Student: What is the target, and where does the binder sit on it?

Tutor: It is a cupin domain-containing protein from Streptomycetaceae. The site spans several strands, nearby loops and a helix, mixing aromatic and aliphatic side chains with charged ones. All structures and outcomes here are predicted from models of the complex, not measured.

Student: The target sequence is: MHAFSWKHDELVHEPAYNTHARRIFPFPGVEEPFWGGAWVAVDPGETITPHAHDEKEIFFIVTGQGRWRLGDEVREVGYGDTLYMTPFVEHDLTNTGTERLVFVSIWWGGAEAVAKERAQWAERLGVAPEQPEQPEQPEQAEPTEAAAAEGTR

The starting design, a two-helix minibinder of 66 residues, is: SKEEIVLEALAEIDRTERFFRRLFARARRRARDGGSLENASEAAPSLFESLRSKRGFFRRLLRRVR

Predicted starting complex, target first:
């Protein structure tokens, strides 16, 4: 049985992102899925460090309320809301409430991460790598930064 | 075997799809009650497109190891 809880001080302070967070994976003996995920908490009045990345990312707001910025767009959000982070668009989230703002983040499909995964599978199976399928990505993207919302490396 | 490893990966994709379909169905019901329906509807197609692409990759791998 594998479990942890954001309610029991099991989140780690991530100063770089101004959050407390913990990745959902790994669990001992469990093969990791193709997606990454984390529980994230933002203290009252705090804002997650603004950032952008090539991964698709969803926040599921579990409790609290905040102000979400995606590029030039701003929206009030709260419990029960689902937020999609458009790749390469800078985003942040401010806790406008008096209690912790808690959400689950799920990210996937960054081009570099997909290419690495596919190459690792080809190597694991002893077959030649496929040619890359998708050519175009905006330049200046730094991969990995959905994981950086958690702060663990 | 290599074939079994790839078949397990395909099964995991199917379980992941089922999980996210349930998750987005719950978000849609909340959106009808005043939630963020528009965001959920945009996120779900993007996720399912990624799962479809990933499934295609593993099906190609399966043919190569058989």
């Amino acid at each position: 049985m594998h479990a942890f809880s954001w309610k029991h001080d099991e989140l780690v302070h991530e100063p770089a992102y101004n959050t407390h967070a913990r990745r959902i994976f790994p669990f001992p003996g469990v093969e990791e899925p193709f997606w990454g995920g984390a529980w994230v908490a933002v203290d009252p009045g705090e804002t997650i460090t603004p950032h952008a990345h090539d991964e698709k990312e969803i926040f599921f707001i579990v409790t609290g309320q905040g102000r979400w910025r995606l590029g030039d767009e701003v929206r009030e959000v709260g419990y029960g809301d689902t937020l999609y982070m458009t790749p390469f668009v800078e985003h942040d989230l401010t806790n406008t409430g008096t209690e912790r703002l808690v959400f689950v983040s799920i990210w996937w499909g960054g081009a570099e991460a997909v290419a690495k995964e596919r190459a690792q599978w080809a190597e694991r199976l002893g077959v030649a790598p496929e040619q890359p399928e998708q050519p175009e990505q905006p330049e200046q993207a730094e991969p990995t930064e959905a994981a950086a919302a958690e702060g663990t490396r | 075997s290599k074939e079994e490893i790839v078949l397990e990966a395909l099964a995991e994709i199917d379980r992941t799809e089922r999980f996210f379909r349930r998750l987005f169905a719950r978000a849609r019901r909340r959106a009808r009650d005043g939630g963020s329906l528009e965001n959920a509807s945009e996120a779900a197609p993007s996720l399912f497109e990624s799962l479809r692409s990933k499934r295609g990759f593993f099906r190609r791998l399966l043919r190569r190891v058989r």

Each design is compared with the reference, the best one so far. What does L61V do?

Tutor: It ranks worse, so the start remains the reference. Leu61, on the binder's second helix, rests against Leu125 of the target helix. With valine, the binder has no reliable placement. The shorter side chain may not reach as far, and its beta branching suits a helix less well.

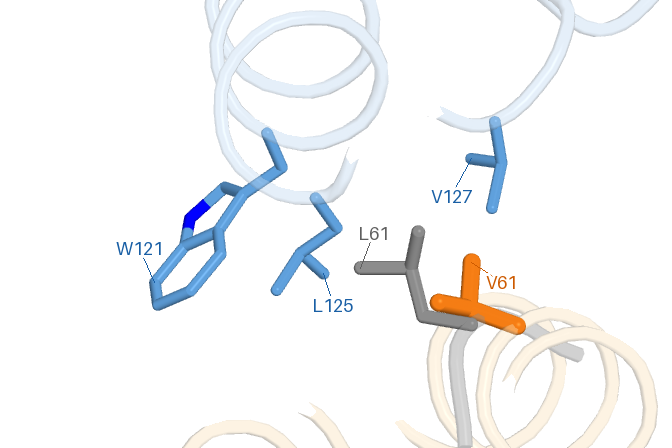
L61V beside target Trp121, Leu125 and Val127, with the old side chain gray, the new one orange and target residues blue. Each close-up shows one of several predicted models, with close polar atoms joined by dashes; the description keeps to bonds found in a majority of the models.

Student: What about N39Q with L61N?

Tutor: The modelled interaction gets weaker, and neither mutation is kept. In the second helix, binder Asn39 touches target Trp68, while Leu61 meets target Leu125. The new complex is too uncertain to read. Polar asparagine is plausibly a poor partner for leucine, but N39Q could share the blame.

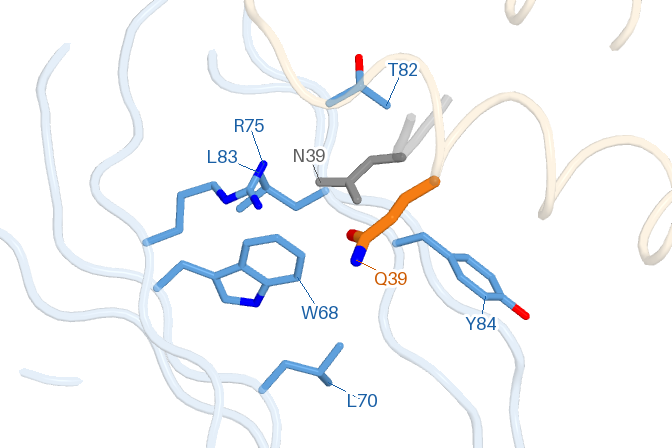
N39Q with target Trp68, Thr82, Leu83 and Tyr84 nearby.

Student: How does S46T fare?

Tutor: It ranks higher and becomes the reference. Ser46, in the binder's second helix, hydrogen-bonds to target Tyr84, whereas Thr46 packs against that residue. Threonine adds a methyl group, which may offer the aromatic ring a better nonpolar surface.

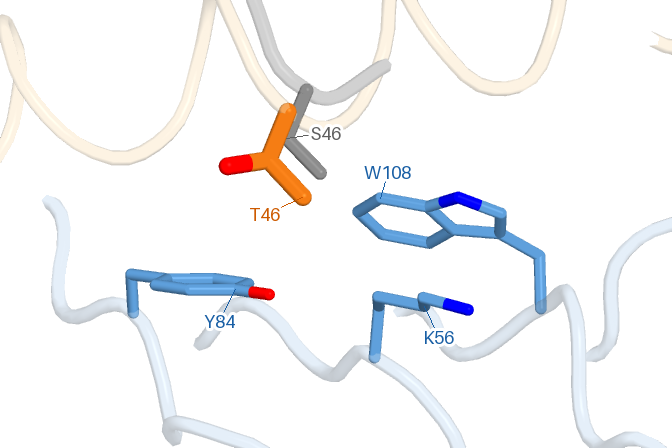
S46T among target Lys56, Tyr84 and Trp108.

Student: And E38A?

Tutor: It is inferior by the score, so Glu38 stays. In the reference, this glutamate early in the second helix has no consistent partner, and alanine only grazes target Arg75. Binder Asn39 also loses target Leu83, and Thr46 trades target Tyr84 for Lys56. Since Glu38 forms a salt bridge with Arg75 in the starting model, lost charge attraction is a possible cause.

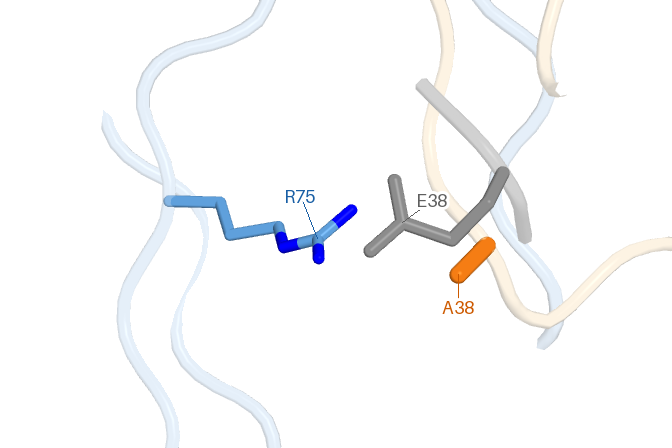
E38A next to target Arg75.

Student: What happens with L47F and S50D together?

Tutor: The modelled interaction gets stronger, and both mutations enter the reference. They sit midway along the second helix. Leu47 touches target Trp108, while the larger Phe47 reaches target Phe34 as well. Asp50 keeps serine's hydrogen bond to Trp108, packs against it, and adds a salt bridge to target Lys56. A ring among rings and an acid beside a lysine both make chemical sense, though their effects cannot be separated. The gain comes despite binder Thr46 losing contact with target Tyr84.

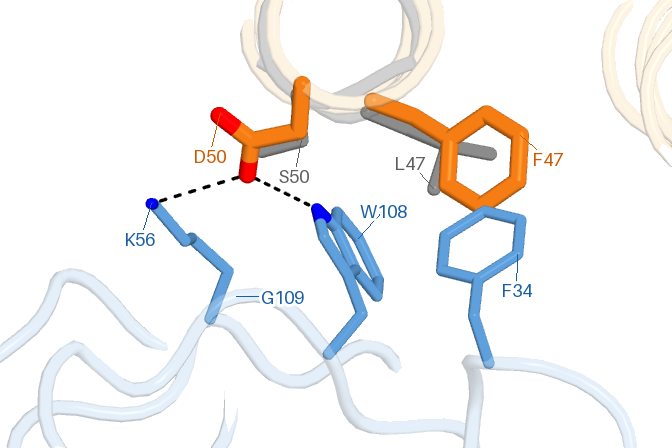
L47F and S50D with target Phe34, Lys56, Trp108 and Gly109.

Student: How about F24L and R52H?

Tutor: That design ranks far lower and is dropped. Phe24, on the binder's first helix, leans on Ile58 in a target strand, while Arg52, on the second, has no lasting target contact. No dependable binding arrangement emerges afterward. Leucine may fill the space less well, or histidine may disturb the binder's own helix.

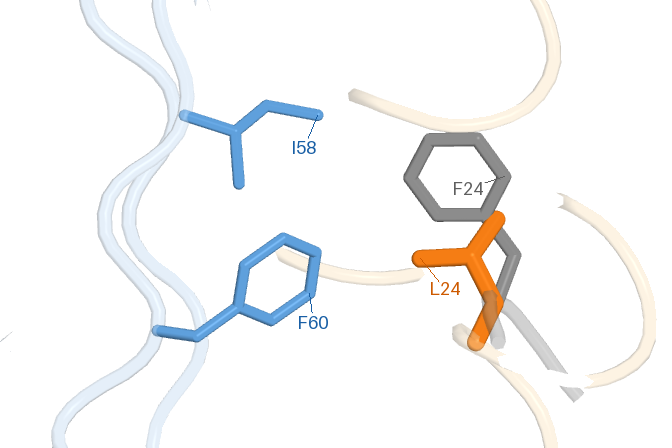
F24L near target Ile58 and Phe60.

Student: What comes of F47G with F57Q?

Tutor: The modelled interaction gets much weaker, so the reference stands. Binder Phe47 lies against target Phe34 and Trp108, and Phe57, farther along the second helix, against target Arg118, Trp121 and Glu130. The mutant cannot be placed with confidence. Removing both rings probably strips away much packing surface, and glycine tends to destabilize helices.

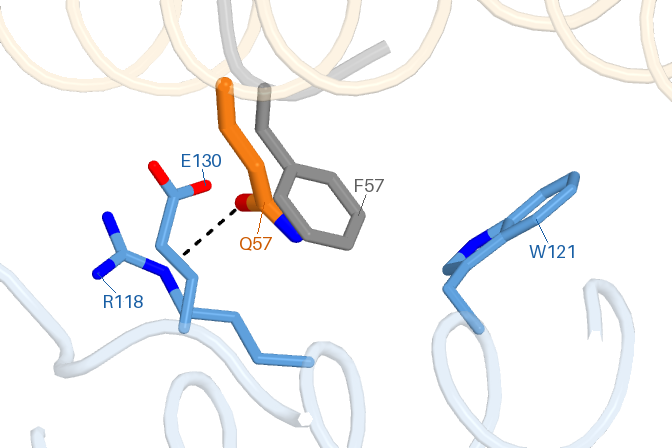
F57Q among target Arg118, Trp121 and Glu130.

Student: And F20I with E42Y?

Tutor: It ranks far worse, and neither is carried forward. Phe20 in the binder's first helix nestles against target Trp35 and Ile106, and Glu42 in the second touches target Tyr84. The model gives no trustworthy view of the new contacts. Isoleucine is hydrophobic but may lack the ring's reach and flat face, although the bulky tyrosine could also be responsible.

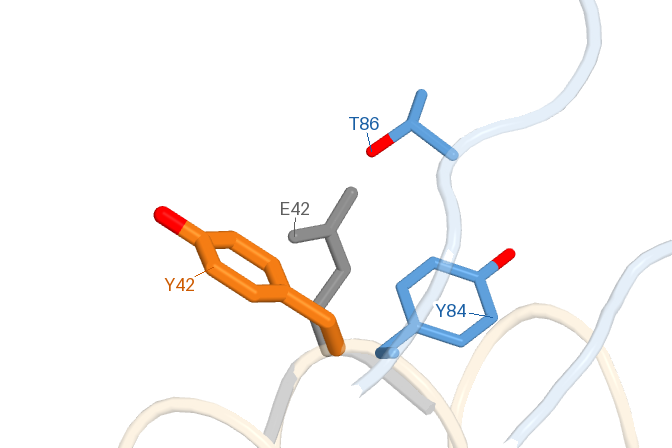
E42Y beside target Tyr84 and Thr86.

Student: What does G56Y do?

Tutor: The ranking is about the same, and the reference keeps Gly56. Neither residue at this second-helix position holds a steady contact with the target, so the added ring seems to find nothing useful to do.

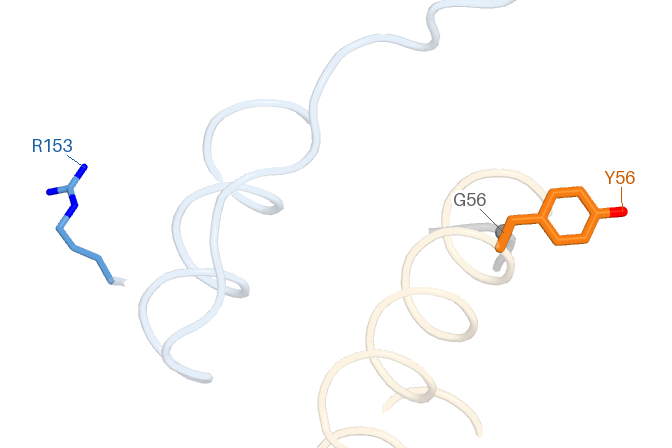
G56Y shown with target Arg153.

Student: What about S53E?

Tutor: The modelled interaction is essentially unchanged, so Ser53 stays. This second-helix serine hydrogen-bonds to target Arg118, and glutamate forms a salt bridge with the same residue. One polar contact replaces another, and the cost of pulling water away from the charge may offset the extra attraction.

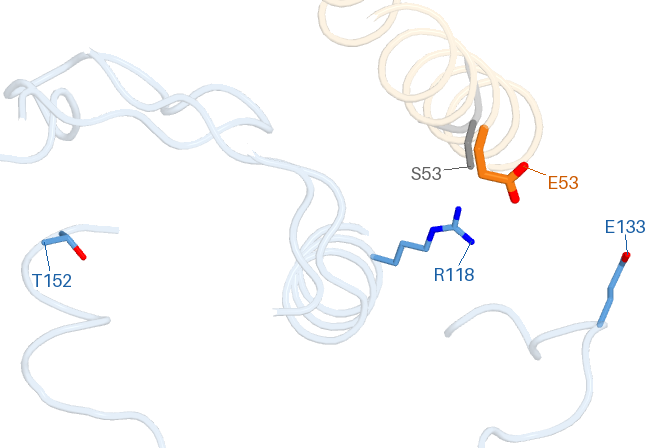
S53E with target Arg118, Glu133 and Thr152.

Student: How do E42R and F57Y fare together?

Tutor: The design is superior by the score and becomes the reference. Binder Arg42 lies against target Tyr84, as the glutamate does before it. Binder Tyr57 retains the packing with target Arg118 and Glu130, loses that with Trp121, and gains a hydrogen bond to the Arg118 backbone. A hydroxyl anchoring the ring is an appealing explanation, but the charge reversal at position 42 may contribute too.

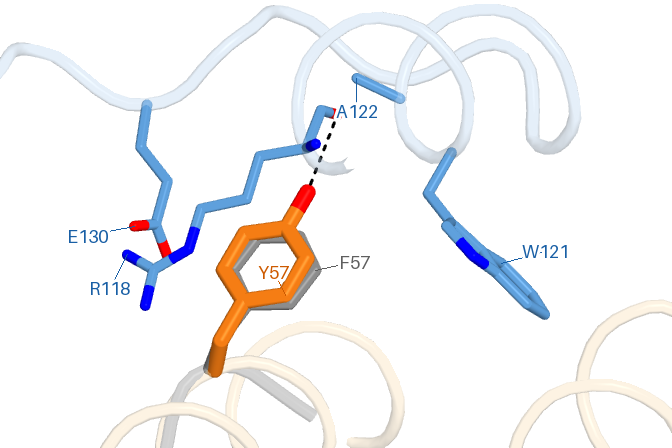
F57Y among target Arg118, Trp121, Ala122 and Glu130.

Student: And T16Q?

Tutor: It ranks much lower and is discarded. Thr16, on the binder's first helix, only brushes Phe34 and Trp35 in a target loop. Glutamine packs against target Pro33 and Phe34 and hydrogen-bonds to Trp35. Those contacts look favorable and do not explain the drop.

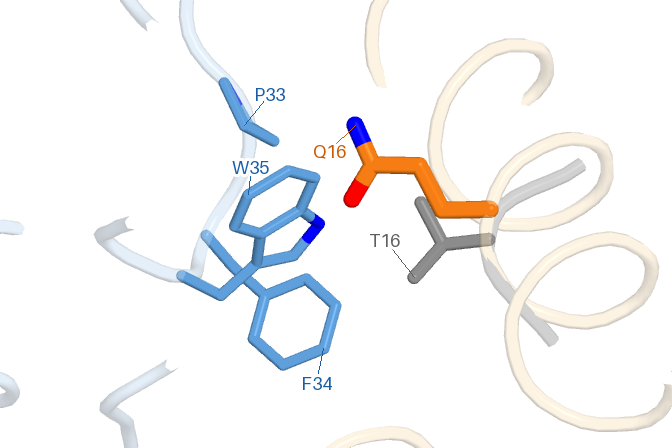
T16Q beside target Pro33, Phe34 and Trp35.

Student: What happens with I13W and V65F?

Tutor: The result is far inferior by the score, and both are left behind. Ile13 in the binder's first helix has no regular target partner, while Val65, at the end of the second, touches target Leu125. The altered binder's position is uncertain. Both mutations add bulk, so crowding within the binder or against the target is possible.

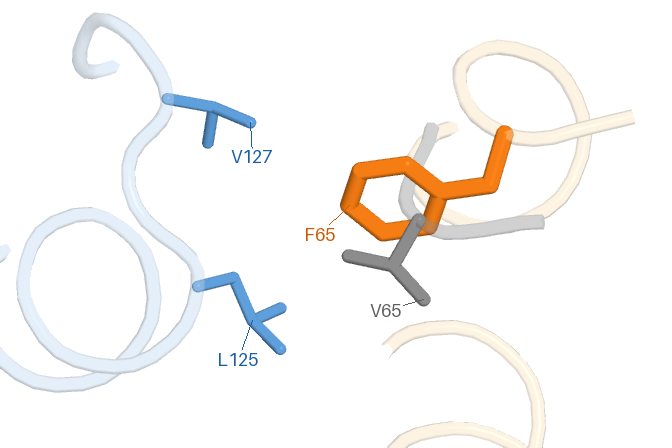
V65F near target Leu125 and Val127.

Student: How does A40V do?

Tutor: It ranks better and is the new reference. Ala40, early in the second helix, has no persistent contact in the preceding reference, whereas valine reaches Thr82 on a target strand. Elsewhere, binder Ala27 gains target Phe60 and binder Ala43 gains target Trp108. There are apparent costs: binder Phe24 and Ala43 lose target Ile58, binder Asp50 loses its hydrogen bond to Trp108, and binder Asp33 approaches the similarly charged target Asp81. The new nonpolar packing may outweigh them.

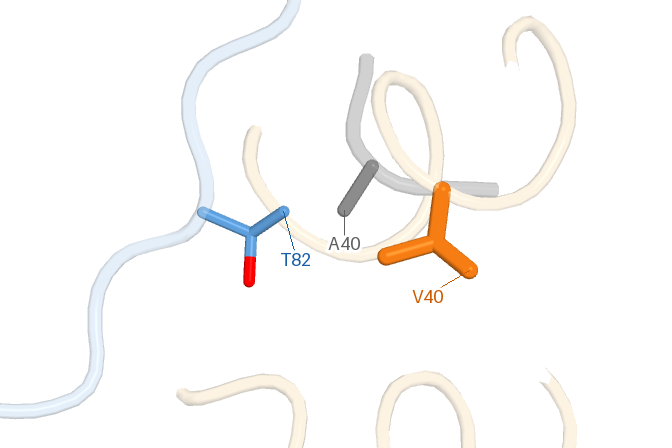
A40V next to target Thr82.

Student: What about F20E?

Tutor: The modelled interaction gets far weaker, so Phe20 is retained. Its ring contacts target Trp35 and Ile106, but glutamate finds no stable partner. The binder shifts, separating its Val6 from target Leu125, its Ala27 from target Phe60 and its Asp33 from target Asp81. This mutation isolates position 20 and suggests that the hydrophobic patch prefers a large nonpolar group to a charge.

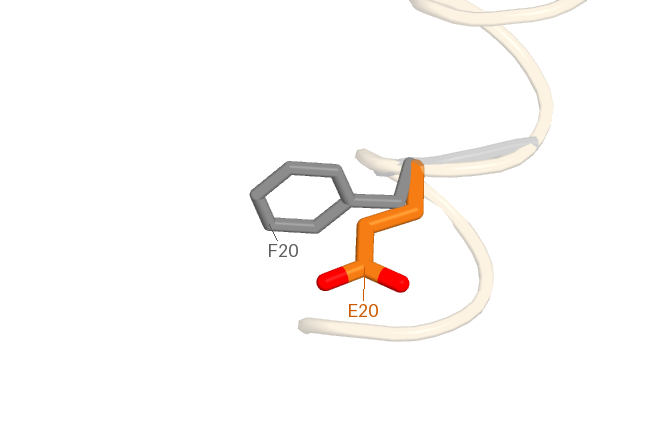
F20E with the old binder laid onto the new pose, and no target residue close enough to draw.

Student: And I5F with F20S?

Tutor: That pair ranks much worse, leaving the reference as it is. Ile5, early in the binder's first helix, sits against target Trp121, which Phe5 hardly meets. Ser20 fails to hold the contacts with target Trp35 and Ile106. Binder Asn39 gains target Leu83, while binder Asp50 loses target Phe34. Losing the Phe20 ring would fit the isoleucine and glutamate designs too, though I5F may add its own cost.

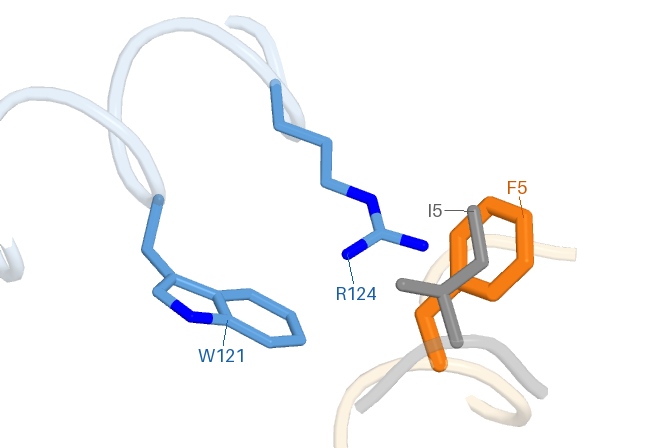
I5F beside target Trp121 and Arg124.

Student: Which design is best overall?

Tutor: The one carrying A40V, E42R, S46T, L47F, S50D and F57Y. It ranks far higher than the start, and its interface is predicted with confidence. Its sequence is: SKEEIVLEALAEIDRTERFFRRLFARARRRARDGGSLENVSRAAPTFFEDLRSKRGYFRRLLRRVR

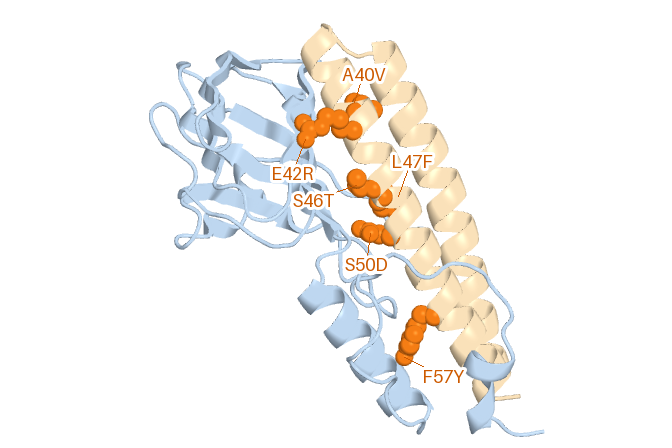
The whole final complex, with the target pale blue, the binder pale orange and side chains that differ from the start as orange spheres.

Student: So what does this target want from a binder?

Tutor: The predictions favor an aromatic center, with binder Phe20 against target Trp35 and Ile106, and binder Phe47 among target Phe34, Trp35 and Trp108. Beside them, an acid at position 50 pairs with target Lys56, though its benefit is seen only together with Phe47. Along the target strands, modest increases in size are favored: valine at 40 against target Thr82, and threonine at 46, which in the final model touches target Lys56 and hydrogen-bonds to Trp108.

On the target helix, Trp121 and Leu125 take nonpolar partners, including binder Ile5, Val6, Phe58 and Leu61, with leucine preferred over valine at 61. Tyrosine at 57, bonding to the backbone of target Arg118, is favored jointly with arginine at 42 against target Tyr84.

The predictions argue against a charge at 20, glutamine at 16 and alanine at 38. Paired mutations also caution, less directly, against removing the rings at 24, 47 and 57 or putting large rings at 5, 13, 42 and 65. A salt bridge from 53 or a ring at 56 brings no clear predicted gain.